Researcher: The target is a GIY-YIG nuclease family protein from Bacteroidales: MMKISDALNEEELSRLASHTVKIGDVYEMTMTEANGIKPKAGDSSRDKYFIVLGFDSNGIAYGGVIINSQINRNLPAHLKMYHMPIKQSKYPFLRYDSFVDCVRLKVAYPQKFNEWNYLGEIDDYDVELIIGTVKESPAESEERLAQFGL

The starting minibinder is: QKSREDIFKELADLFLDRYEKAIKKKKDDDDDDDDDDDDDVEEELEEMKSYVEASLSGYLSMLKSAEETLDESDKESIFRMYLRALLQEYF

Here is the predicted structure of the unmutated complex.
């Protein structure tokens, strides 16, 4: 048994994703160091909830942020403040109350769109708050933000 | 700029093209000299074309009804919902 998306090549997947994905969408996907995720000991990849915030000029890289159940205790205090709380009661796709990690942008590659699982969307007001928080983070650069139209 | 209908048709056409190539490649790799295999491949292809066309027609009918009744923001949301559903369709 085969999904239609599994029959498409990378160029077709990226083009189709460009018609499907919008800012504020949340996808579950496997992320690695290539996506900006720091590996945990003994683990080279992790499944993450990714909120889409922007697109590069060619539509081949999507900028966004991830949702975690807790703030990393090892972060310097001045970076911990760049986490936005998000409630399961408002977003039922969450397993529990969580935090949007707005410290630094991550990158998702629509060439692997067939591997993404749609979870839902973040409302426009919360998306604006998330974007504003990322823009204020001292760990993110204006060049990186501009790369994704932010 | 492509219409929503054009995008759905493009996806269906891409799938059918890849399906056809896959079943024809399977036939070409078969050592069986029985000509009845050609009839089976063509029947299988026609059955898949009919299934995909019926599925596409259903989605397009729903999109057309929604376009007549909903505002542009809601139409866009419904379009993306159906496109995601089509991508996850199994055969």
């Amino acid at each position: 048994m085969m999904k239609i998306s599994d029959a498409l090549n990378e160029e077709e997947l990226s083009r189709l994703a460009s018609h499907t994905v919008k800012i504020g969408d949340v996808y579950e996907m496997t992320m690695t160091e290539a996506n900006g995720i720091k590996p945990k000991a003994g683990d080279s990849s992790r499944d993450k909830y990714f909120i889409v915030l922007g697109f590069d000029s060619n539509g081949i890289a999507y900028g966004g942020v991830i949702i975690n159940s807790q703030i990393n205790r090892n972060l310097p205090a001045h970076l911990k403040m760049y986490h936005m709380p998000i409630k399961q009661s408002k977003y039922p796709f969450l397993r529990y109350d969580s935090f949007v990690d707005c410290v630094r942008l991550k990158v998702a590659y629509p060439q692997k769109f067939n591997e993404w699982n749609y979870l839902g969307e973040i409302d426009d007001y919360d998306v604006e708050l998330i974007i504003g928080t990322v823009k204020e983070s001292p760990a993110e650069s204006e060049e990186r933000l501009a790369q994704f139209g932010l | 700029q492509k219409s929503r209908e054009d995008i759905f048709k493009e996806l269906a056409d891409l799938f059918l093209d890849r399906y056809e190539k896959a079943i024809k490649k399977k036939k070409d790799d078969d050592d069986d000299d029985d000509d009845d295999d050609d009839d089976d491949v063509e029947e299988e292809l026609e059955e898949m074309k009919s299934y995909v066309e019926a599925s596409l027609s259903g989605y397009l009918s729903m999109l057309k009804s929604a376009e007549e009744t909903l505002d542009e923001s809601d139409k866009e949301s419904i379009f993306r919902m159906y496109l995601r559903a089509l991508l996850q369709e199994y055969f």

Modeller: All structures and outcomes here are computed predictions, untested by experiment.

Researcher: I can only afford mutations that improve binding. Does L87V with F91L qualify?

Modeller: No, predicted binding goes down. Binder Leu87 lies against target Ser5, Leu16 and Phe113, while binder Phe91 pairs its backbone with target Met2. Both replacements are smaller and may cover less surface, but the variant cannot be placed reliably.

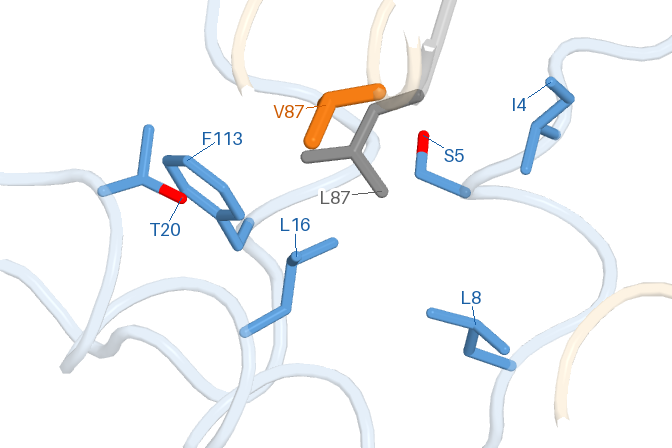
L87V near target Ser5, Leu16 and Phe113, with the old side chain gray, the new one orange and target residues blue. Here and below, any dashes link polar atoms that lie close in one sampled model; only those that persist from model to model count as bonds in the text.

Researcher: True or false: R80H with Y90A changes binding very little.

Modeller: False; modelled binding deteriorates. Binder Arg80 touches target Thr20 and Lys22, and binder Tyr90 covers target Met1 through Lys3. Losing that ring may hurt, but the new contacts are uncertain and neither mutation is isolated.

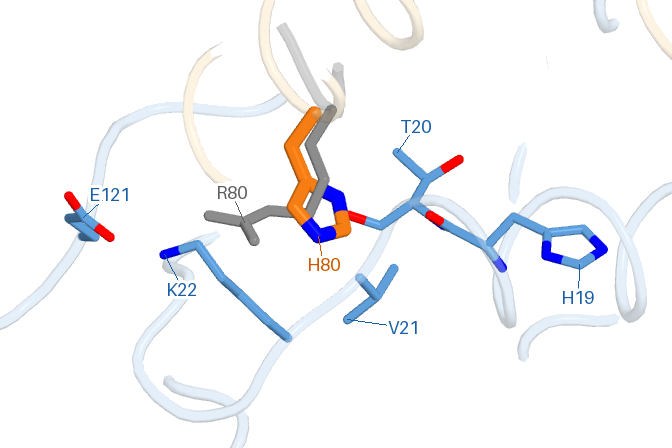
R80H beside target Thr20 and Lys22.

Researcher: Which binds more tightly, R84V or the running best?

Modeller: The running best, in the prediction. Binder Arg84 reaches target Thr20 and Tyr118. Valine is probably too short to do so, and no dependable binding mode emerges.

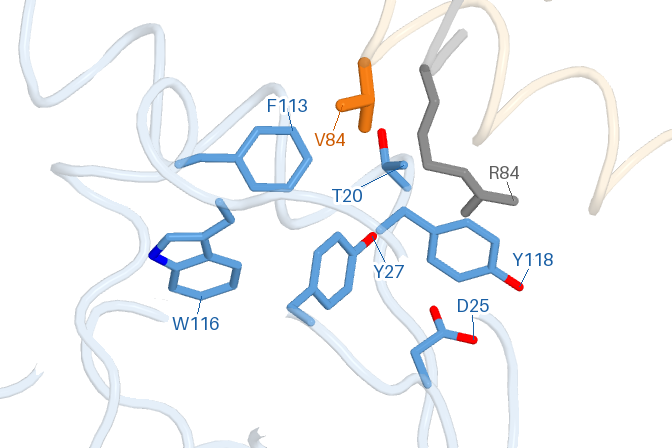
R84V near target Thr20, Asp25 and Tyr118.

Researcher: Does R80Q with L83F do anything to binding?

Modeller: Yes, it weakens predicted binding. Binder Leu83 nestles against target Leu16, His19 and Thr20, where phenylalanine may be too bulky. Glutamine removes a positive charge near target Lys22, but with the variant's placement unclear, I cannot separate the effects.

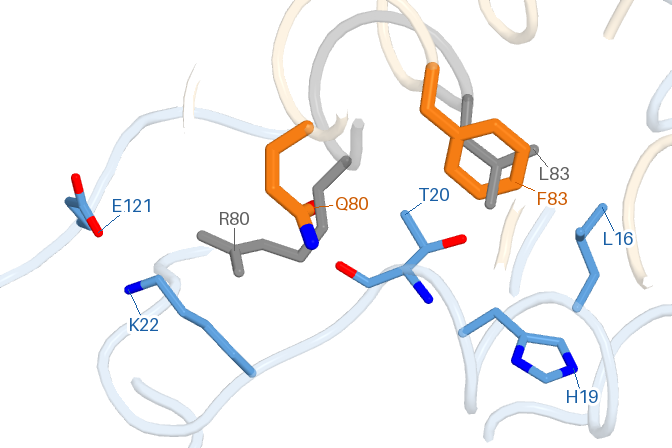
R80Q and L83F overlaid on the earlier pose, near target Leu16, His19 and Lys22.

Researcher: Does L83A with L86A earn a place in my budget?

Modeller: No, expected binding falls. Binder Leu83 meets the target helix around His19, and binder Leu86 meets target Ile4. Alanines plausibly give up that hydrophobic burial, though their contacts are unresolved.

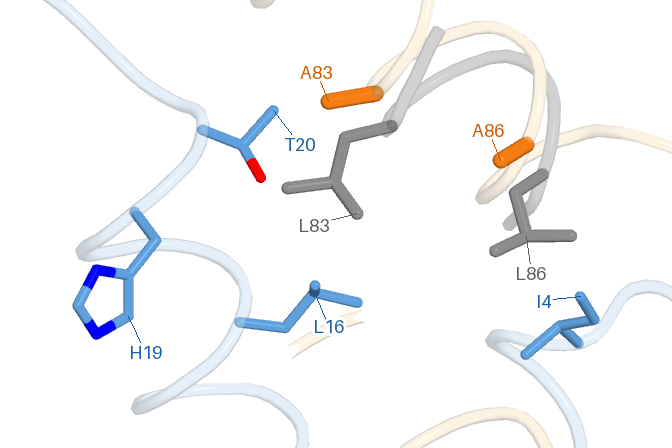
L83A and L86A near target Ile4, Leu16 and His19.

Researcher: True or false: D13E makes little difference.

Modeller: True, computed binding is about the same. Neither acidic side chain keeps contact with the target. The starting design remains the running best.

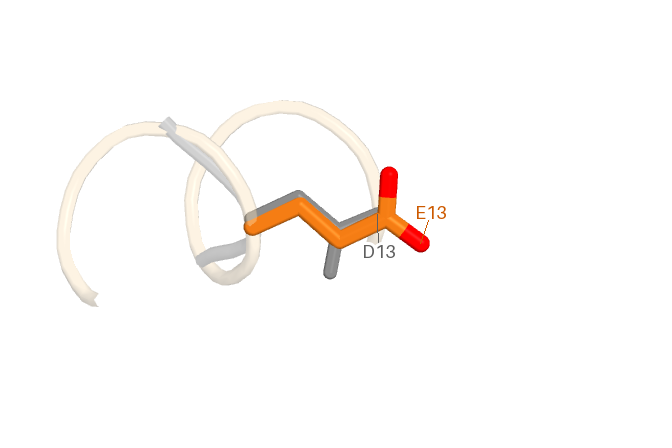
D13E, with no target residue close enough to draw.

Researcher: Which holds tighter, F15K with R80F or the running best?

Modeller: The running best is predicted to. Binder Phe15 rests on target Ile4, a poor partner for charged lysine, and phenylalanine at binder position 80 lacks arginine's polar tip. Either could matter; the variant has no trustworthy placement.

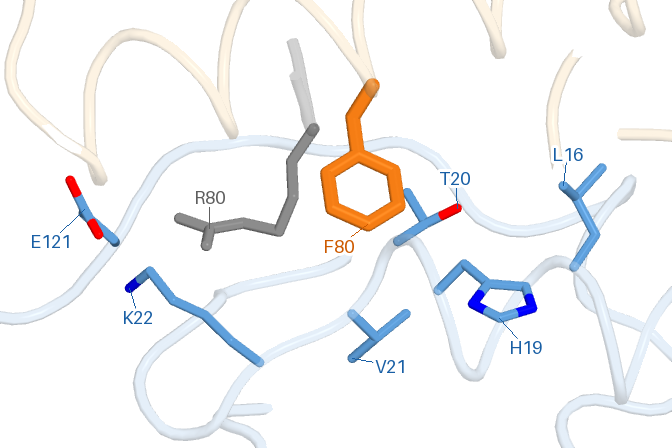
R80F overlaid on the earlier pose, near target Thr20 and Lys22.

Researcher: Does I7T with E89K affect binding at all?

Modeller: Yes, it greatly strengthens predicted binding and becomes the running best. Binder Thr7 keeps isoleucine's contact with target His19. Binder Glu89 pairs its backbone with target Ile4, whereas Lys89 touches target Met1 and makes a backbone hydrogen bond to target Lys3.

The whole binder shifts. Its Leu11, Phe15 and Arg18 gain target His19, Leu16 and Leu8, respectively. Its Arg80 and Arg84 lose packing against target Thr20, and its Leu86 leaves target Ile4. This reseating may explain the gain, which belongs to the pair.

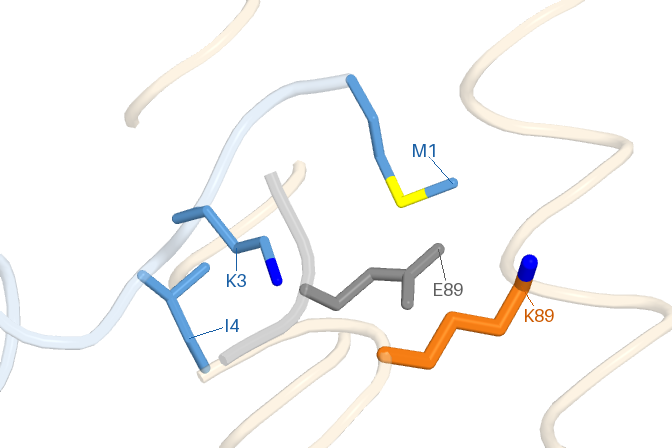
E89K near target Met1, Lys3 and Ile4.

Researcher: Is E10R with Y19W worth paying for?

Modeller: No, modelled binding drops sharply, leaving no credible arrangement. Binder Glu10 forms a salt bridge with target Arg15, which arginine would probably repel. Binder Tyr19 lies on target Met2 and Ile4, where tryptophan might not fit.

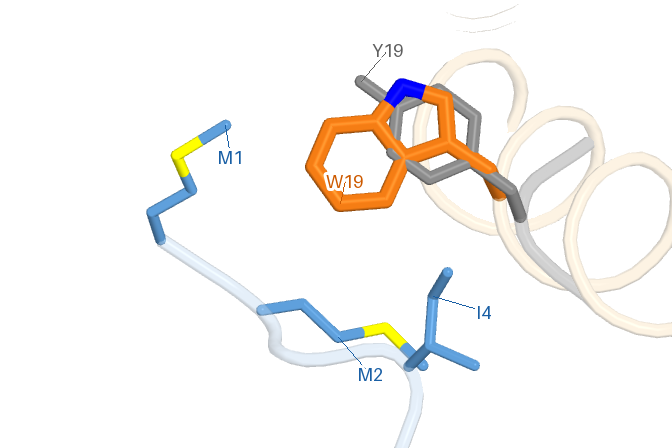
Y19W near target Met1, Met2 and Ile4.

Researcher: True or false: K2T with R84Y hardly alters binding.

Modeller: False; predicted binding is far worse, and the new contacts are uncertain. Binder Arg84 now hydrogen-bonds to the target's Thr20 backbone, pairs with its Asp25 and touches its Tyr118. Tyrosine cannot keep the salt bridge, which may outweigh any relief from removing binder Lys2 near target Arg15.

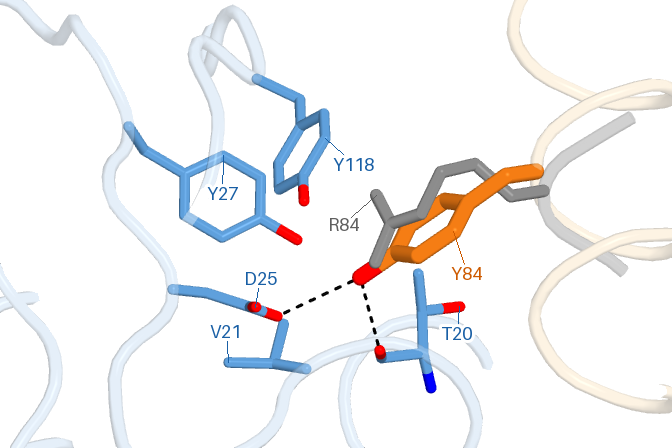
R84Y near target Thr20, Asp25 and Tyr118.

Researcher: Between V41L and the running best, which binds better?

Modeller: V41L is predicted to, so it is carried forward. Neither residue at this site in the binder's second helix touches the target steadily, so contacts don't explain the gain.

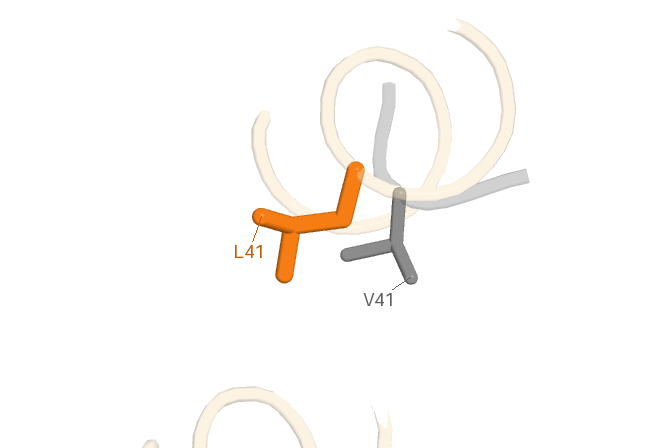
V41L, with no target residue within drawing range.

Researcher: Does R18Q with R80K have any effect?

Modeller: Yes, computed binding weakens greatly, with no reliable placement. Binder Arg18 touches target Ile4, hydrogen-bonds to the target's Ala7 backbone and forms a salt bridge with its Glu12. Binder Arg80 bonds to the target's Thr20 backbone. Glutamine forfeits the charge pairing, and lysine may not reproduce arginine's geometry.

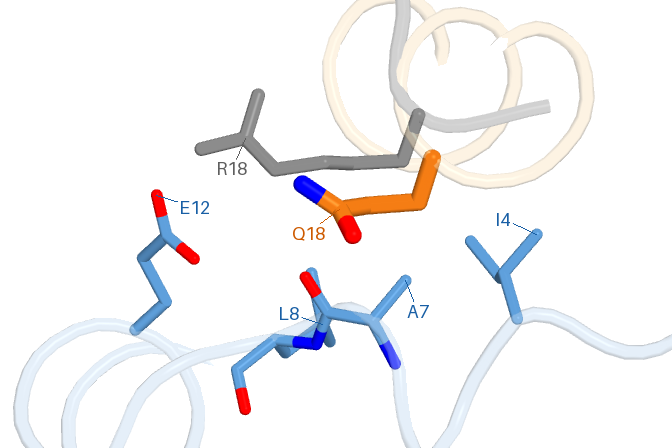
R18Q overlaid on the earlier pose, near target Ala7 and Glu12.

Researcher: Does F91T qualify as an improvement?

Modeller: No, predicted binding plunges. Binder Phe91 now sits among target Leu8, Leu13, Leu16, Phe113 and Asn114, with its backbone bonded to target Ser5. Threonine's contacts are unresolved, but it is probably too small and polar for this largely hydrophobic pocket.

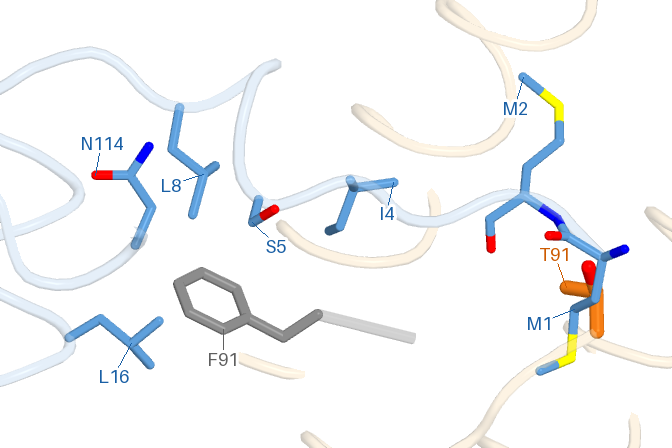
F91T overlaid on the earlier pose, near target Ser5, Leu8 and Leu16.

Researcher: True or false: F91S leaves binding much the same.

Modeller: False; expected binding deteriorates severely, again without a convincing complex. Serine is smaller still and would presumably leave phenylalanine's pocket empty.

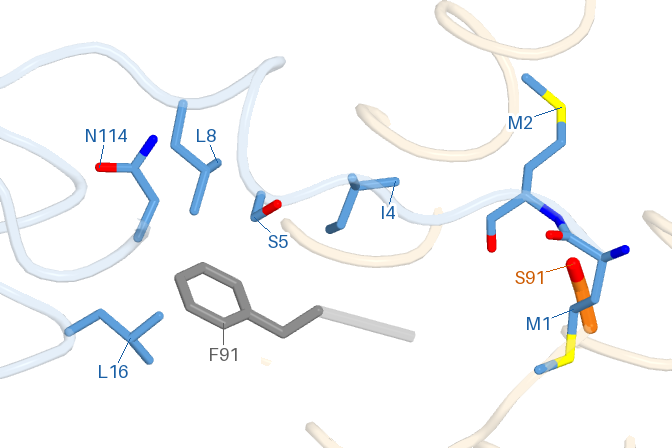
F91S overlaid on the earlier pose, near target Ser5, Leu8 and Leu16.

Researcher: Compare A22L plus E44Q with the running best: which is tighter?

Modeller: The variant, by prediction, and it becomes the running best. Binder Ala22 reaches only target Met2, while leucine also meets target Ile4 and Ala7. Binder position 44 just grazes target Met1 and Met2 either way. Added hydrophobic contact is a plausible cause, though this round doesn't isolate it.

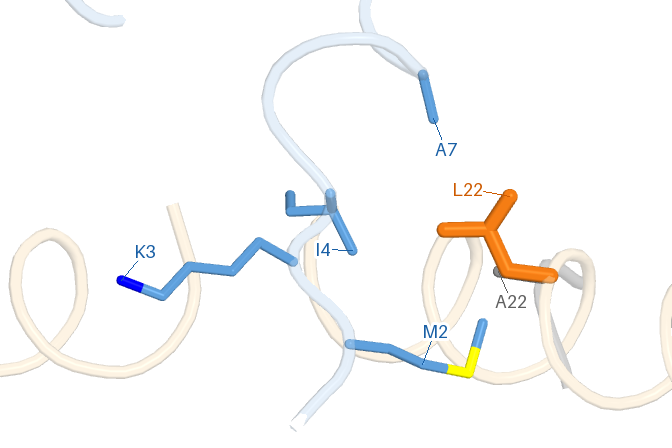
A22L near target Met2, Ile4 and Ala7.

Researcher: Does F15L change anything?

Modeller: Yes, modelled binding becomes much weaker. Binder Phe15 presses against target Ile4 and Leu16, whereas leucine only brushes target Ile4 and Leu8. The binder's Arg18, Tyr19 and Leu22 also lose contacts, although its Leu11 and Arg80 gain some. The ring seems to help seat the first helix.

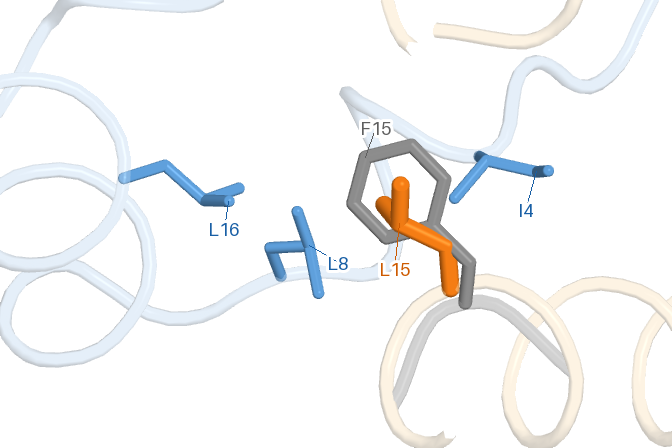
F15L near target Ile4, Leu8 and Leu16.

Researcher: Should I spend my budget on S3T with F91L?

Modeller: No, predicted binding declines. Binder position 3 has no lasting target contact either way. Binder Leu91 keeps target Ser5, Phe113 and Asn114 but loses target Leu8, Leu13 and Leu16, suggesting that it only partly fills the pocket.

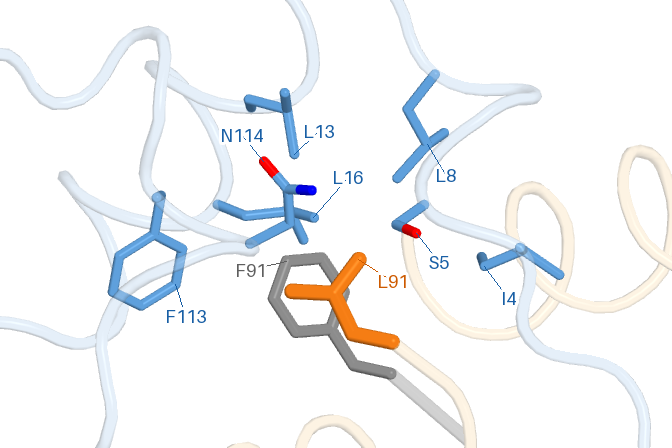
F91L near target Leu8, Leu13, Leu16 and Phe113.

Researcher: True or false: L45Y with S73E matters very little.

Modeller: False; computed binding is far worse. Neither binder position contacts the target consistently, before or after. The effect may be indirect: binder Arg18 and Leu22 lose target Ile4 and binder Lys89 loses target Met1, though binder Leu83 gains target Leu16.

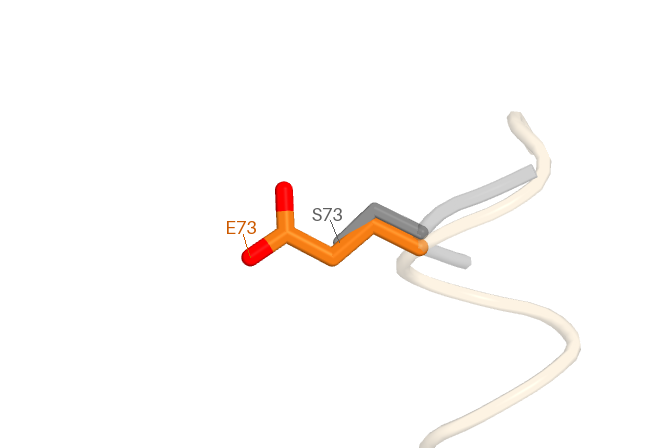
S73E, with no target residue near enough to show.

Researcher: Which design is best overall?

Modeller: The one carrying I7T, A22L, V41L, E44Q and E89K, predicted to bind far better than the start: QKSREDTFKELADLFLDRYEKLIKKKKDDDDDDDDDDDDDLEEQLEEMKSYVEASLSGYLSMLKSAEETLDESDKESIFRMYLRALLQKYF

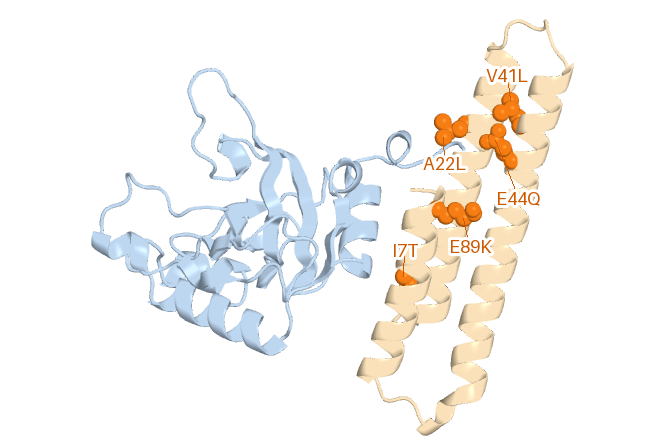
The final complex, with the target pale blue, the binder pale orange and side chains that differ from the start as orange spheres.

Researcher: What does this target want from a binder?

Modeller: The predictions favor phenylalanine at binder position 91, in the pocket around target Leu8, Leu13, Leu16 and Phe113, and at position 15, against target Ile4 and Leu16. They also favor binder Arg84, which reaches target Thr20, Asp25 and Tyr118. Single mutations support all three.

Evidence from paired mutations is less specific. It favors binder Tyr19, Leu22 and Tyr90 along the target's hydrophobic N-terminus, binder Leu83 and Leu87 against the target helix ending at Thr20, and binder Thr7 together with Lys89. It also favors keeping binder Glu10 opposite target Arg15, binder Arg18 opposite target Glu12, and binder Arg80 at the target's Thr20 backbone.

The predictions argue against shrinking the aromatic anchors, making them polar, breaking the salt bridges or assuming that positions outside the interface are free to change.